# Reading the interface between a minibinder and a TetR-family protein

The target is a bacterial regulatory protein of the TetR family, from Oscillospiraceae, and the sequence may cover only one domain.

Target sequence: MPPKAKFTKDEMINVALAITRRSGIETVTARKMATELGVSTRPIFTYFKSIDELKRAVHARAMCVYRERIKEGLNSDIPFLGIGMRYLGFAKDEPNLYKLLYLSSDKYSDGNSAIELVKYTQELIRDTHMKIYNMTTEQADLYYNALWLVANSLALLIVNNSCPYSDEDIKAIYGRFSVSYCKAIKEIPGFTENTYDKDAIFSEIIKK

Starting binder: MTKEEKKEKKRKMFDMLLEDARMYLLSLLLEAVEEGKGGLTEERAREIVEEIIEYKAKFFEKMIEEVD

The site is mostly helical, with target L142, W148, L149 and S153 beside a loop carrying P164 and Y165. The 68-residue binder meets it with two helices and their connecting loop, so residues numbered above 100 are always the target's.

Every structure and outcome here is computed, and none has been checked by experiment. Each candidate is made from, and compared with, the reference, meaning the best design up to that point.

## Helix 1 and the loop

Problem: Binder M16, in helix 1, rests against target L142 and N194. Should M16->T go into an affinity-maturation round?

Solution: It is optional, as predicted binding seems unaffected. T16 leaves L142 but hydrogen-bonds to N194, perhaps an even trade. The reference stays.

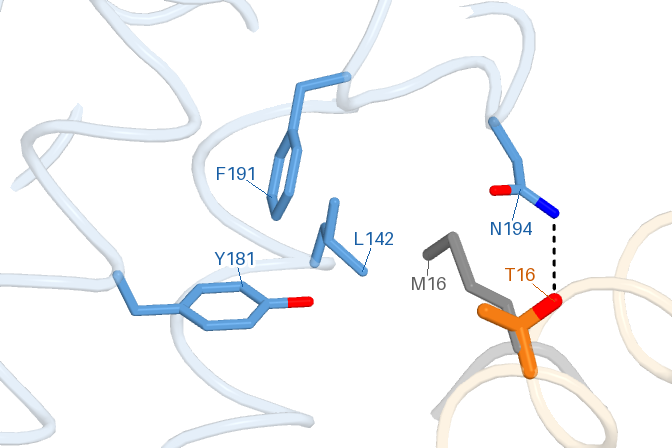
M16->T near target L142, Y181, F191 and N194, with the old side chain gray, the new one orange and target residues blue. Dashes in these pictures mark polar contacts in a single prediction; the text follows the consensus of the predictions, so the two can differ.

Problem: Binder F14 grazes target N145, L28 lies against I173 with a backbone hydrogen bond to Y165, and E66, in helix 2, touches I115 and forms a salt bridge with K119. How would you characterise the combined effect of F14->M, L28->Y and E66->A?

Solution: It is unfavourable: predicted binding suffers, and the candidate is dropped. No reliable placement on the target emerges, and the blame cannot be assigned to one mutation.

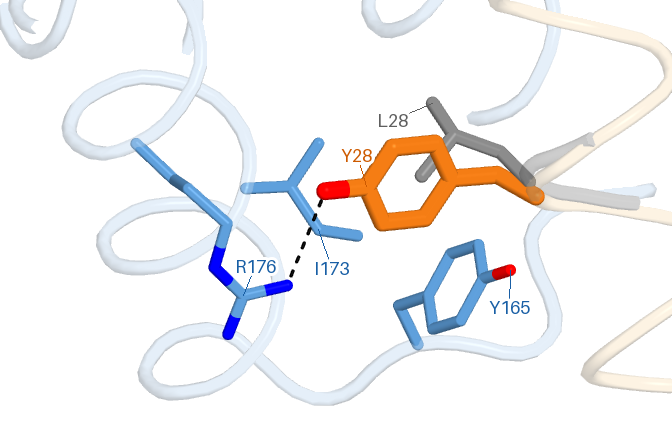
L28->Y with target Y165, I173 and R176.

Problem: In the binder's loop, K37 leans on target Y165 and forms a salt bridge with D169. Is K37->W likely to reinforce the interaction?

Solution: No, it is predicted to undermine it, and K37 stays. The modelled arrangement becomes uncertain, possibly because a bulky, neutral ring cannot pair with D169.

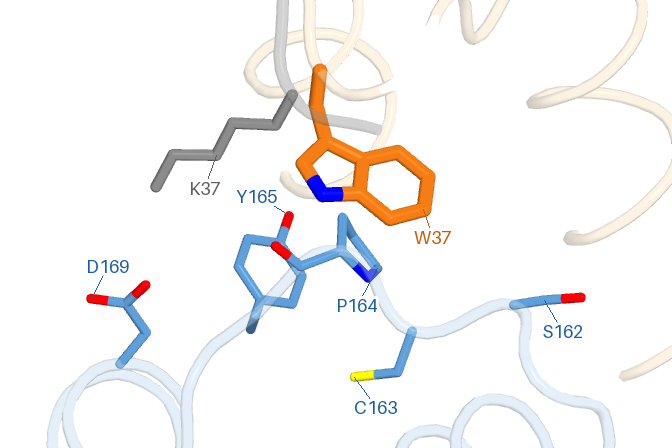
K37->W beside target S162, C163, P164, Y165 and D169.

Problem: Binder M16 touches target L142 and N194, L28 meets Y165 and I173, and E66 meets I115 and K119. What is the binding outcome of M16->K, L28->F and E66->P together?

Solution: No meaningful shift is predicted, so none is kept. K16 retains the old neighbours and adds F191, hydrogen-bonding to its backbone. F28 adds L154, while P66 has no lasting contact. Elsewhere, binder E19 pairs with K198 and D20 hydrogen-bonds to Y181, but I52 leaves L156. Gains and losses may cancel.

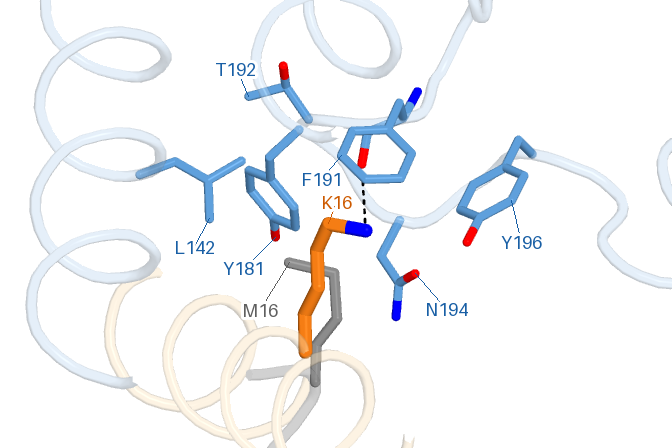
M16->K among target L142, Y181, F191, T192, N194 and Y196.

Problem: Binder Y24 lies against target V150 and F177 and hydrogen-bonds to the backbone of I173. Is Y24->F something you would regret ordering?

Solution: Not really, since predicted binding is about the same, though Y24 stays. F24 loses the hydrogen bond and nestles against V150 and I173. The ring probably matters more than the hydroxyl.

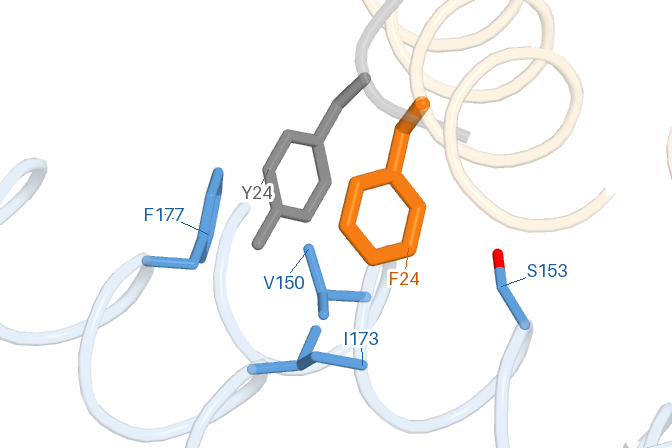
Y24->F with target V150, S153, I173 and F177.

Problem: Binder L17 sits among target L142, N145, A146 and L149. Does L17->Y belong in an affinity-maturation round?

Solution: No, it seems to undermine predicted binding and is left out. The binder has no dependable position in the model, which suggests that this largely nonpolar hollow is ill suited to a bigger, more polar side chain.

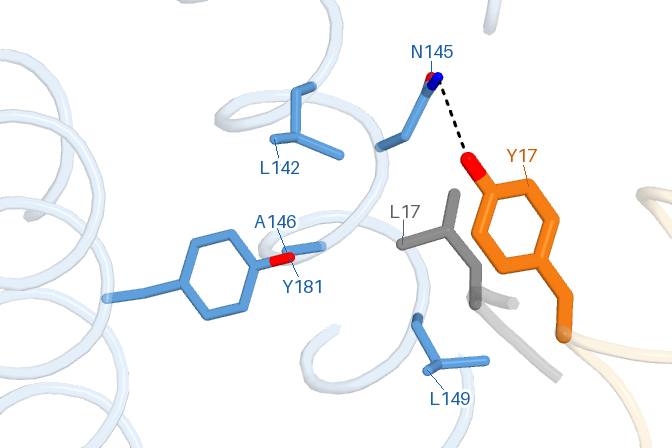
L17->Y facing target L142, N145, A146, L149 and Y181.

## Around target W148 and L149

Problem: Binder F60, in helix 2, touches target L149. How would you describe the effect of F60->W?

Solution: It is favourable: predicted binding improves, and this candidate becomes the reference. W60 still touches L149, and binder M63 now reaches K119. The larger ring may cover the nonpolar surface better, though the contacts explain little.

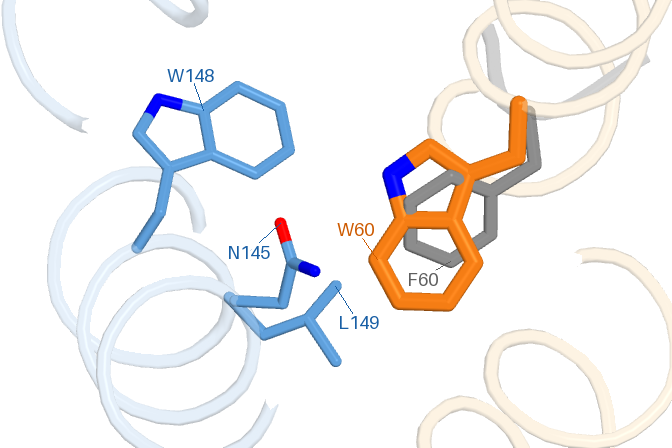
F60->W next to target N145, W148 and L149.

Problem: Binder L18, in helix 1, only brushes target L149. Is L18->Y likely to strengthen the interaction?

Solution: No, it is expected to weaken it, so L18 stays. The complex can no longer be modelled with confidence. So faint an original contact does not explain this, although tyrosine might disturb the fit between the binder's own helices.

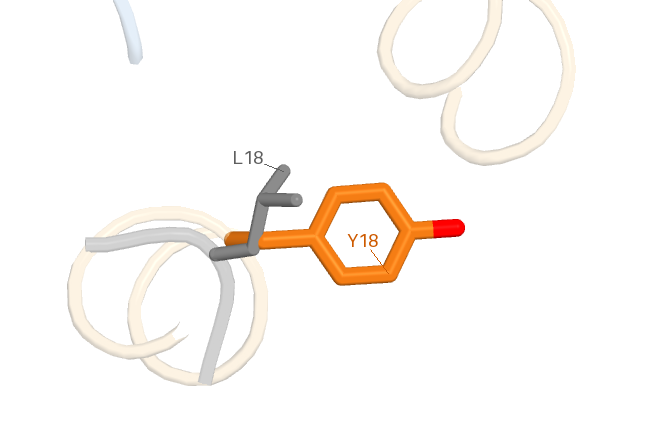
L18->Y, with no target residue near enough to be drawn.

Problem: Binder F59, in helix 2, spans target A114, I115, V118 and W148. What does F59->M do to binding?

Solution: Nothing meaningful is predicted, and F59 stays. M59 keeps only W148. Binder K62 gains a salt bridge to D106, while L17 slips off L149. The ring's broad coverage appears replaceable.

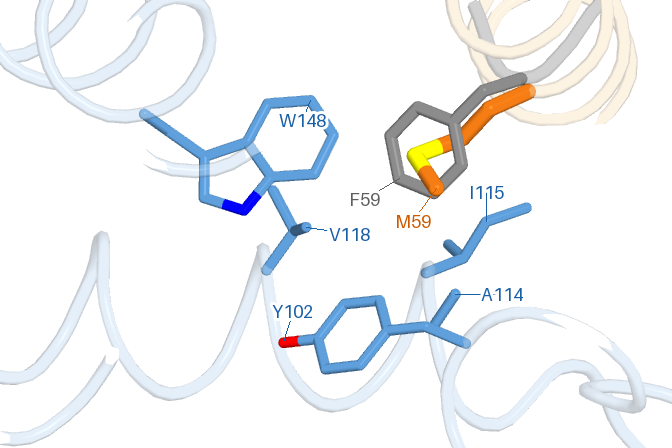
F59->M with target Y102, A114, I115, V118 and W148.

Problem: Binder L17 occupies the hollow formed by target L142, N145, A146 and L149. Would you regret ordering L17->R?

Solution: Probably, because predicted binding gets far worse, and the mutation is discarded. No trustworthy complex is found. Like tyrosine, arginine is larger and more polar than leucine, and burying its charge would plausibly cost even more.

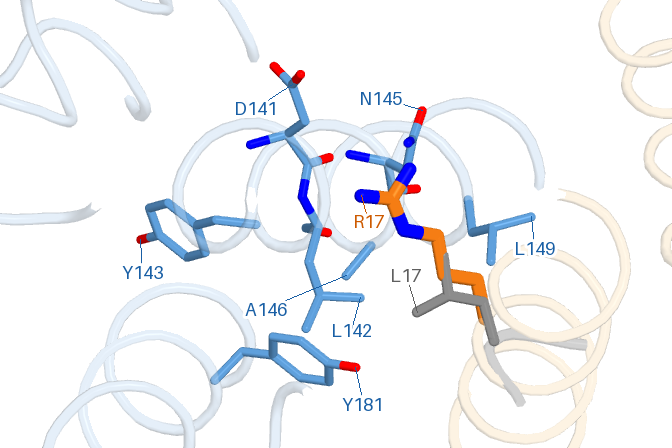
L17->R laid onto the earlier design's pose, with target D141, L142, Y143, N145, A146, L149 and Y181.

Problem: Binder A21, in helix 1, touches target L149. Should A21->H go forward into affinity maturation?

Solution: Yes, it seems to boost predicted binding greatly, giving a new reference. H21 lies against L149 and V150 and hydrogen-bonds to S153 and the L149 backbone. Its ring probably fills space that alanine leaves empty while satisfying the polar groups there. Binder L29 also gains Y165. The advance comes even though M16 leaves L142, L17 leaves L149 and Y24 loses its hydrogen bond.

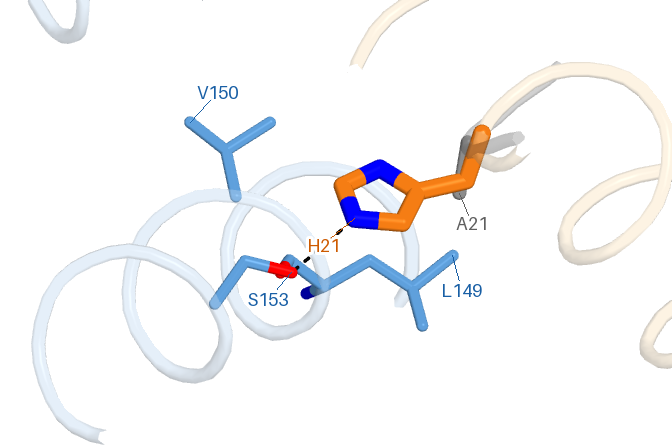
A21->H against target L149, V150 and S153.

Problem: Binder E19 has no lasting target contact, H21 engages L149, V150 and S153, and E66 meets I115 and K119. How would you characterise E19->K, H21->N and E66->M together?

Solution: They are unfavourable: predicted binding suffers, and none is kept. K19 makes no stable contact either, and M66 keeps I115 without the salt bridge. N21 retains L149 and the S153 hydrogen bond but loses V150 and the backbone bond. Binder L29 moves from Y165 to L157, and K56 touches N152 without its former hydrogen bond. Losing histidine's fit is a plausible cause, but it is not tested alone.

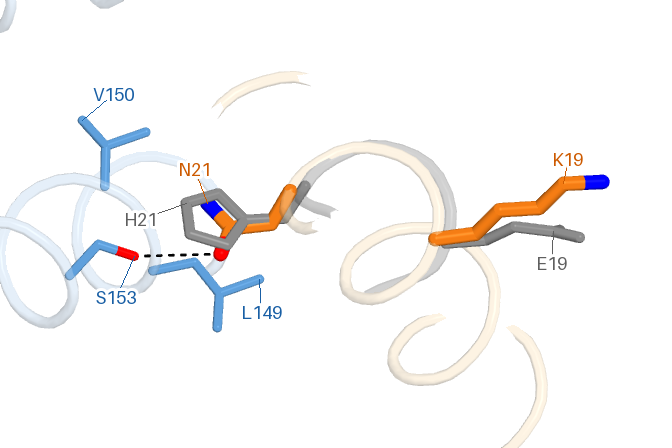
H21->N and E19->K, with target L149, V150 and S153.

Problem: Binder F59 covers target A114, I115, V118 and W148. Is F59->I likely to reinforce the interaction?

Solution: No, the prediction leaves it much as it is, and F59 stays. I59 only skims N112, A114, I115 and W148. Binder K56 gains W148 and M63 gains V118, so neighbours may make up for the smaller side chain.

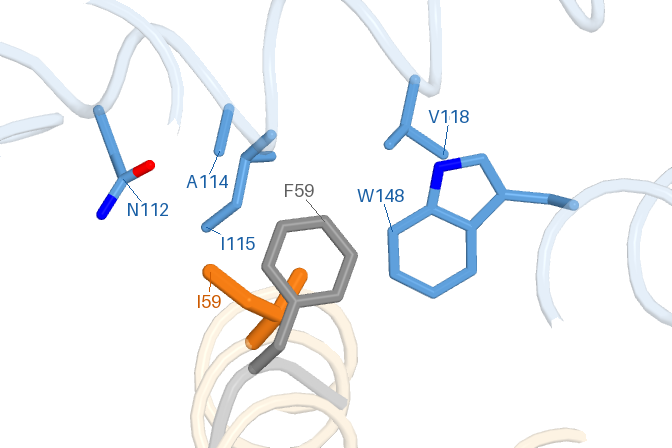
F59->I near target N112, A114, I115, V118 and W148.

## Along the binder's two helices

Problem: In helix 1, F14 grazes target N145, Y24 lies against V150 and F177, and L28 meets I173 and Y165. What is the binding outcome of F14->W, Y24->Q and L28->E?

Solution: A reduction is predicted, and the reference stands. W14 settles on N145 and L149, and Q24 keeps only F177. E28 retains the backbone bond to Y165 but exchanges I173 for a salt bridge with R176. Lost nonpolar packing may outweigh these gains, though the mutations are not separated.

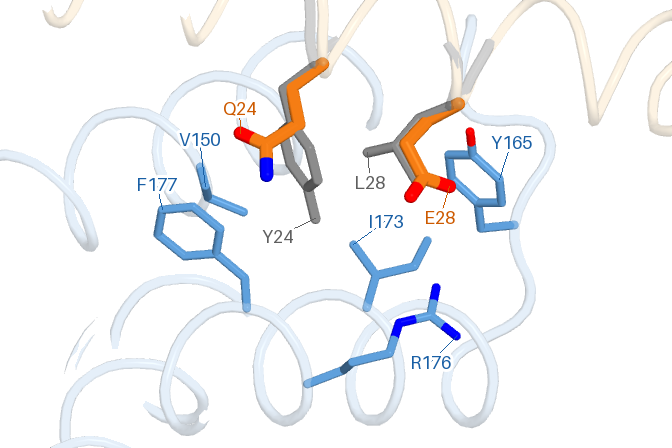
L28->E and Y24->Q with target V150, Y165, I173, R176 and F177.

Problem: Binder K10, in helix 1, has no lasting target contact. In helix 2, K56 touches L149 and S153 and hydrogen-bonds to N152, S153 and the L149 backbone, while W60 touches W148 and L149. Would you regret ordering K10->L, K56->Q and W60->F together?

Solution: No, predicted binding improves, and all three enter the new reference. L10 has no stable target contact, Q56 preserves the hydrogen bonds, and F60 keeps both neighbours. Binder I48 gains L157, while M63 leaves K119. Glutamine may help by bonding without burying a charge, but no mutation can claim the credit alone. Tryptophan's earlier advantage at position 60 may depend on its surroundings.

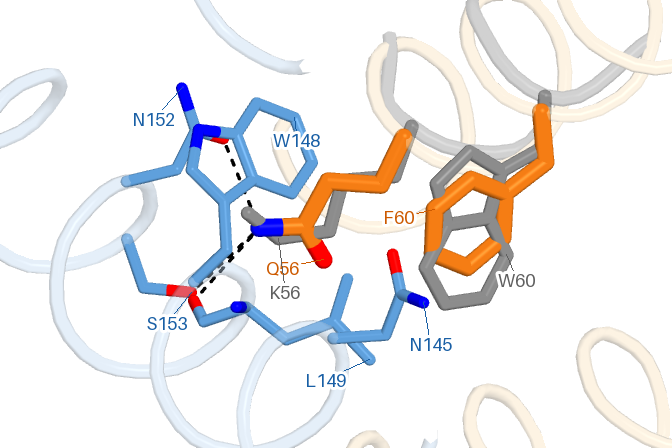
K56->Q and W60->F with target N145, W148, L149, N152 and S153.

Problem: With Q56 and F60 in place, binder F59 still spans target A114, I115, V118 and W148. Does F59->I merit a place in affinity maturation here?

Solution: It is optional, as predicted binding seems unaffected, and F59 stays. I59 touches just W148, while binder Y55 gains packing against Y102 and N152, and Q56 reaches W148. Again, neighbours may compensate.

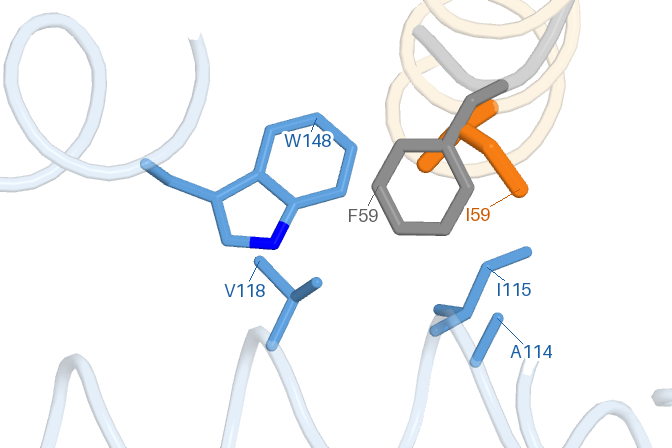
F59->I with target A114, I115, V118 and W148.

Problem: Binder Y55, in helix 2, rests against target L103 and L156 and hydrogen-bonds to the Y102 backbone. How would you describe the effect of Y55->K?

Solution: It is neutral: predicted binding is essentially unaltered, and Y55 stays. K55 holds no lasting contact, which suggests that the tyrosine's interactions contribute little overall.

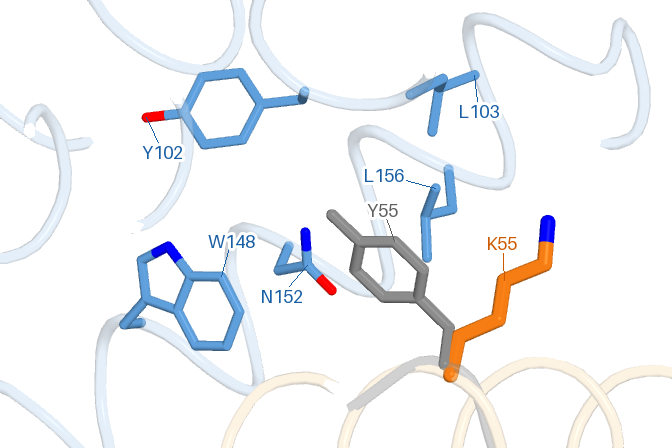
Y55->K near target Y102, L103, W148, N152 and L156.

## What the target wants

The best design carries K10->L, A21->H and K56->Q, with position 60 back at phenylalanine. It is predicted to bind far better than the start, and its interface is modelled with confidence.

Final binder: MTKEEKKEKLRKMFDMLLEDHRMYLLSLLLEAVEEGKGGLTEERAREIVEEIIEYQAKFFEKMIEEVD

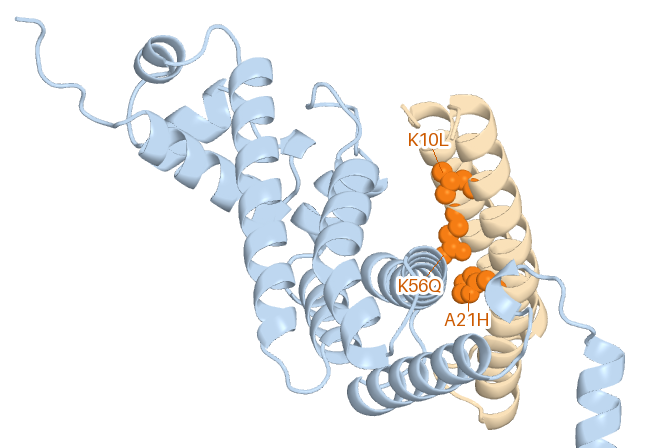
The final complex, with the target pale blue, the binder pale orange and side chains that differ from the start as orange spheres.

Above all, the predictions favor histidine at binder position 21, lying against target L149 and V150 and hydrogen-bonding to S153. They favor leucine at 17, against L142 and A146, and lysine at 37, paired with D169. Position 24 accepts either tyrosine or phenylalanine beside V150, and a nonpolar residue at 28 appears to suit I173.

In helix 2, they favor an aromatic ring at 60 beside W148 and L149, and a hydrogen-bonding residue at 56 for N152 and S153, with glutamine supported only as part of a combination. Positions 16, 55 and 59 appear more forgiving.

The predictions argue against tyrosine and especially arginine at 17, tyrosine at 18 and tryptophan at 37. More tentatively, they discourage shrinking H21 to asparagine or making positions 24 and 28 polar together.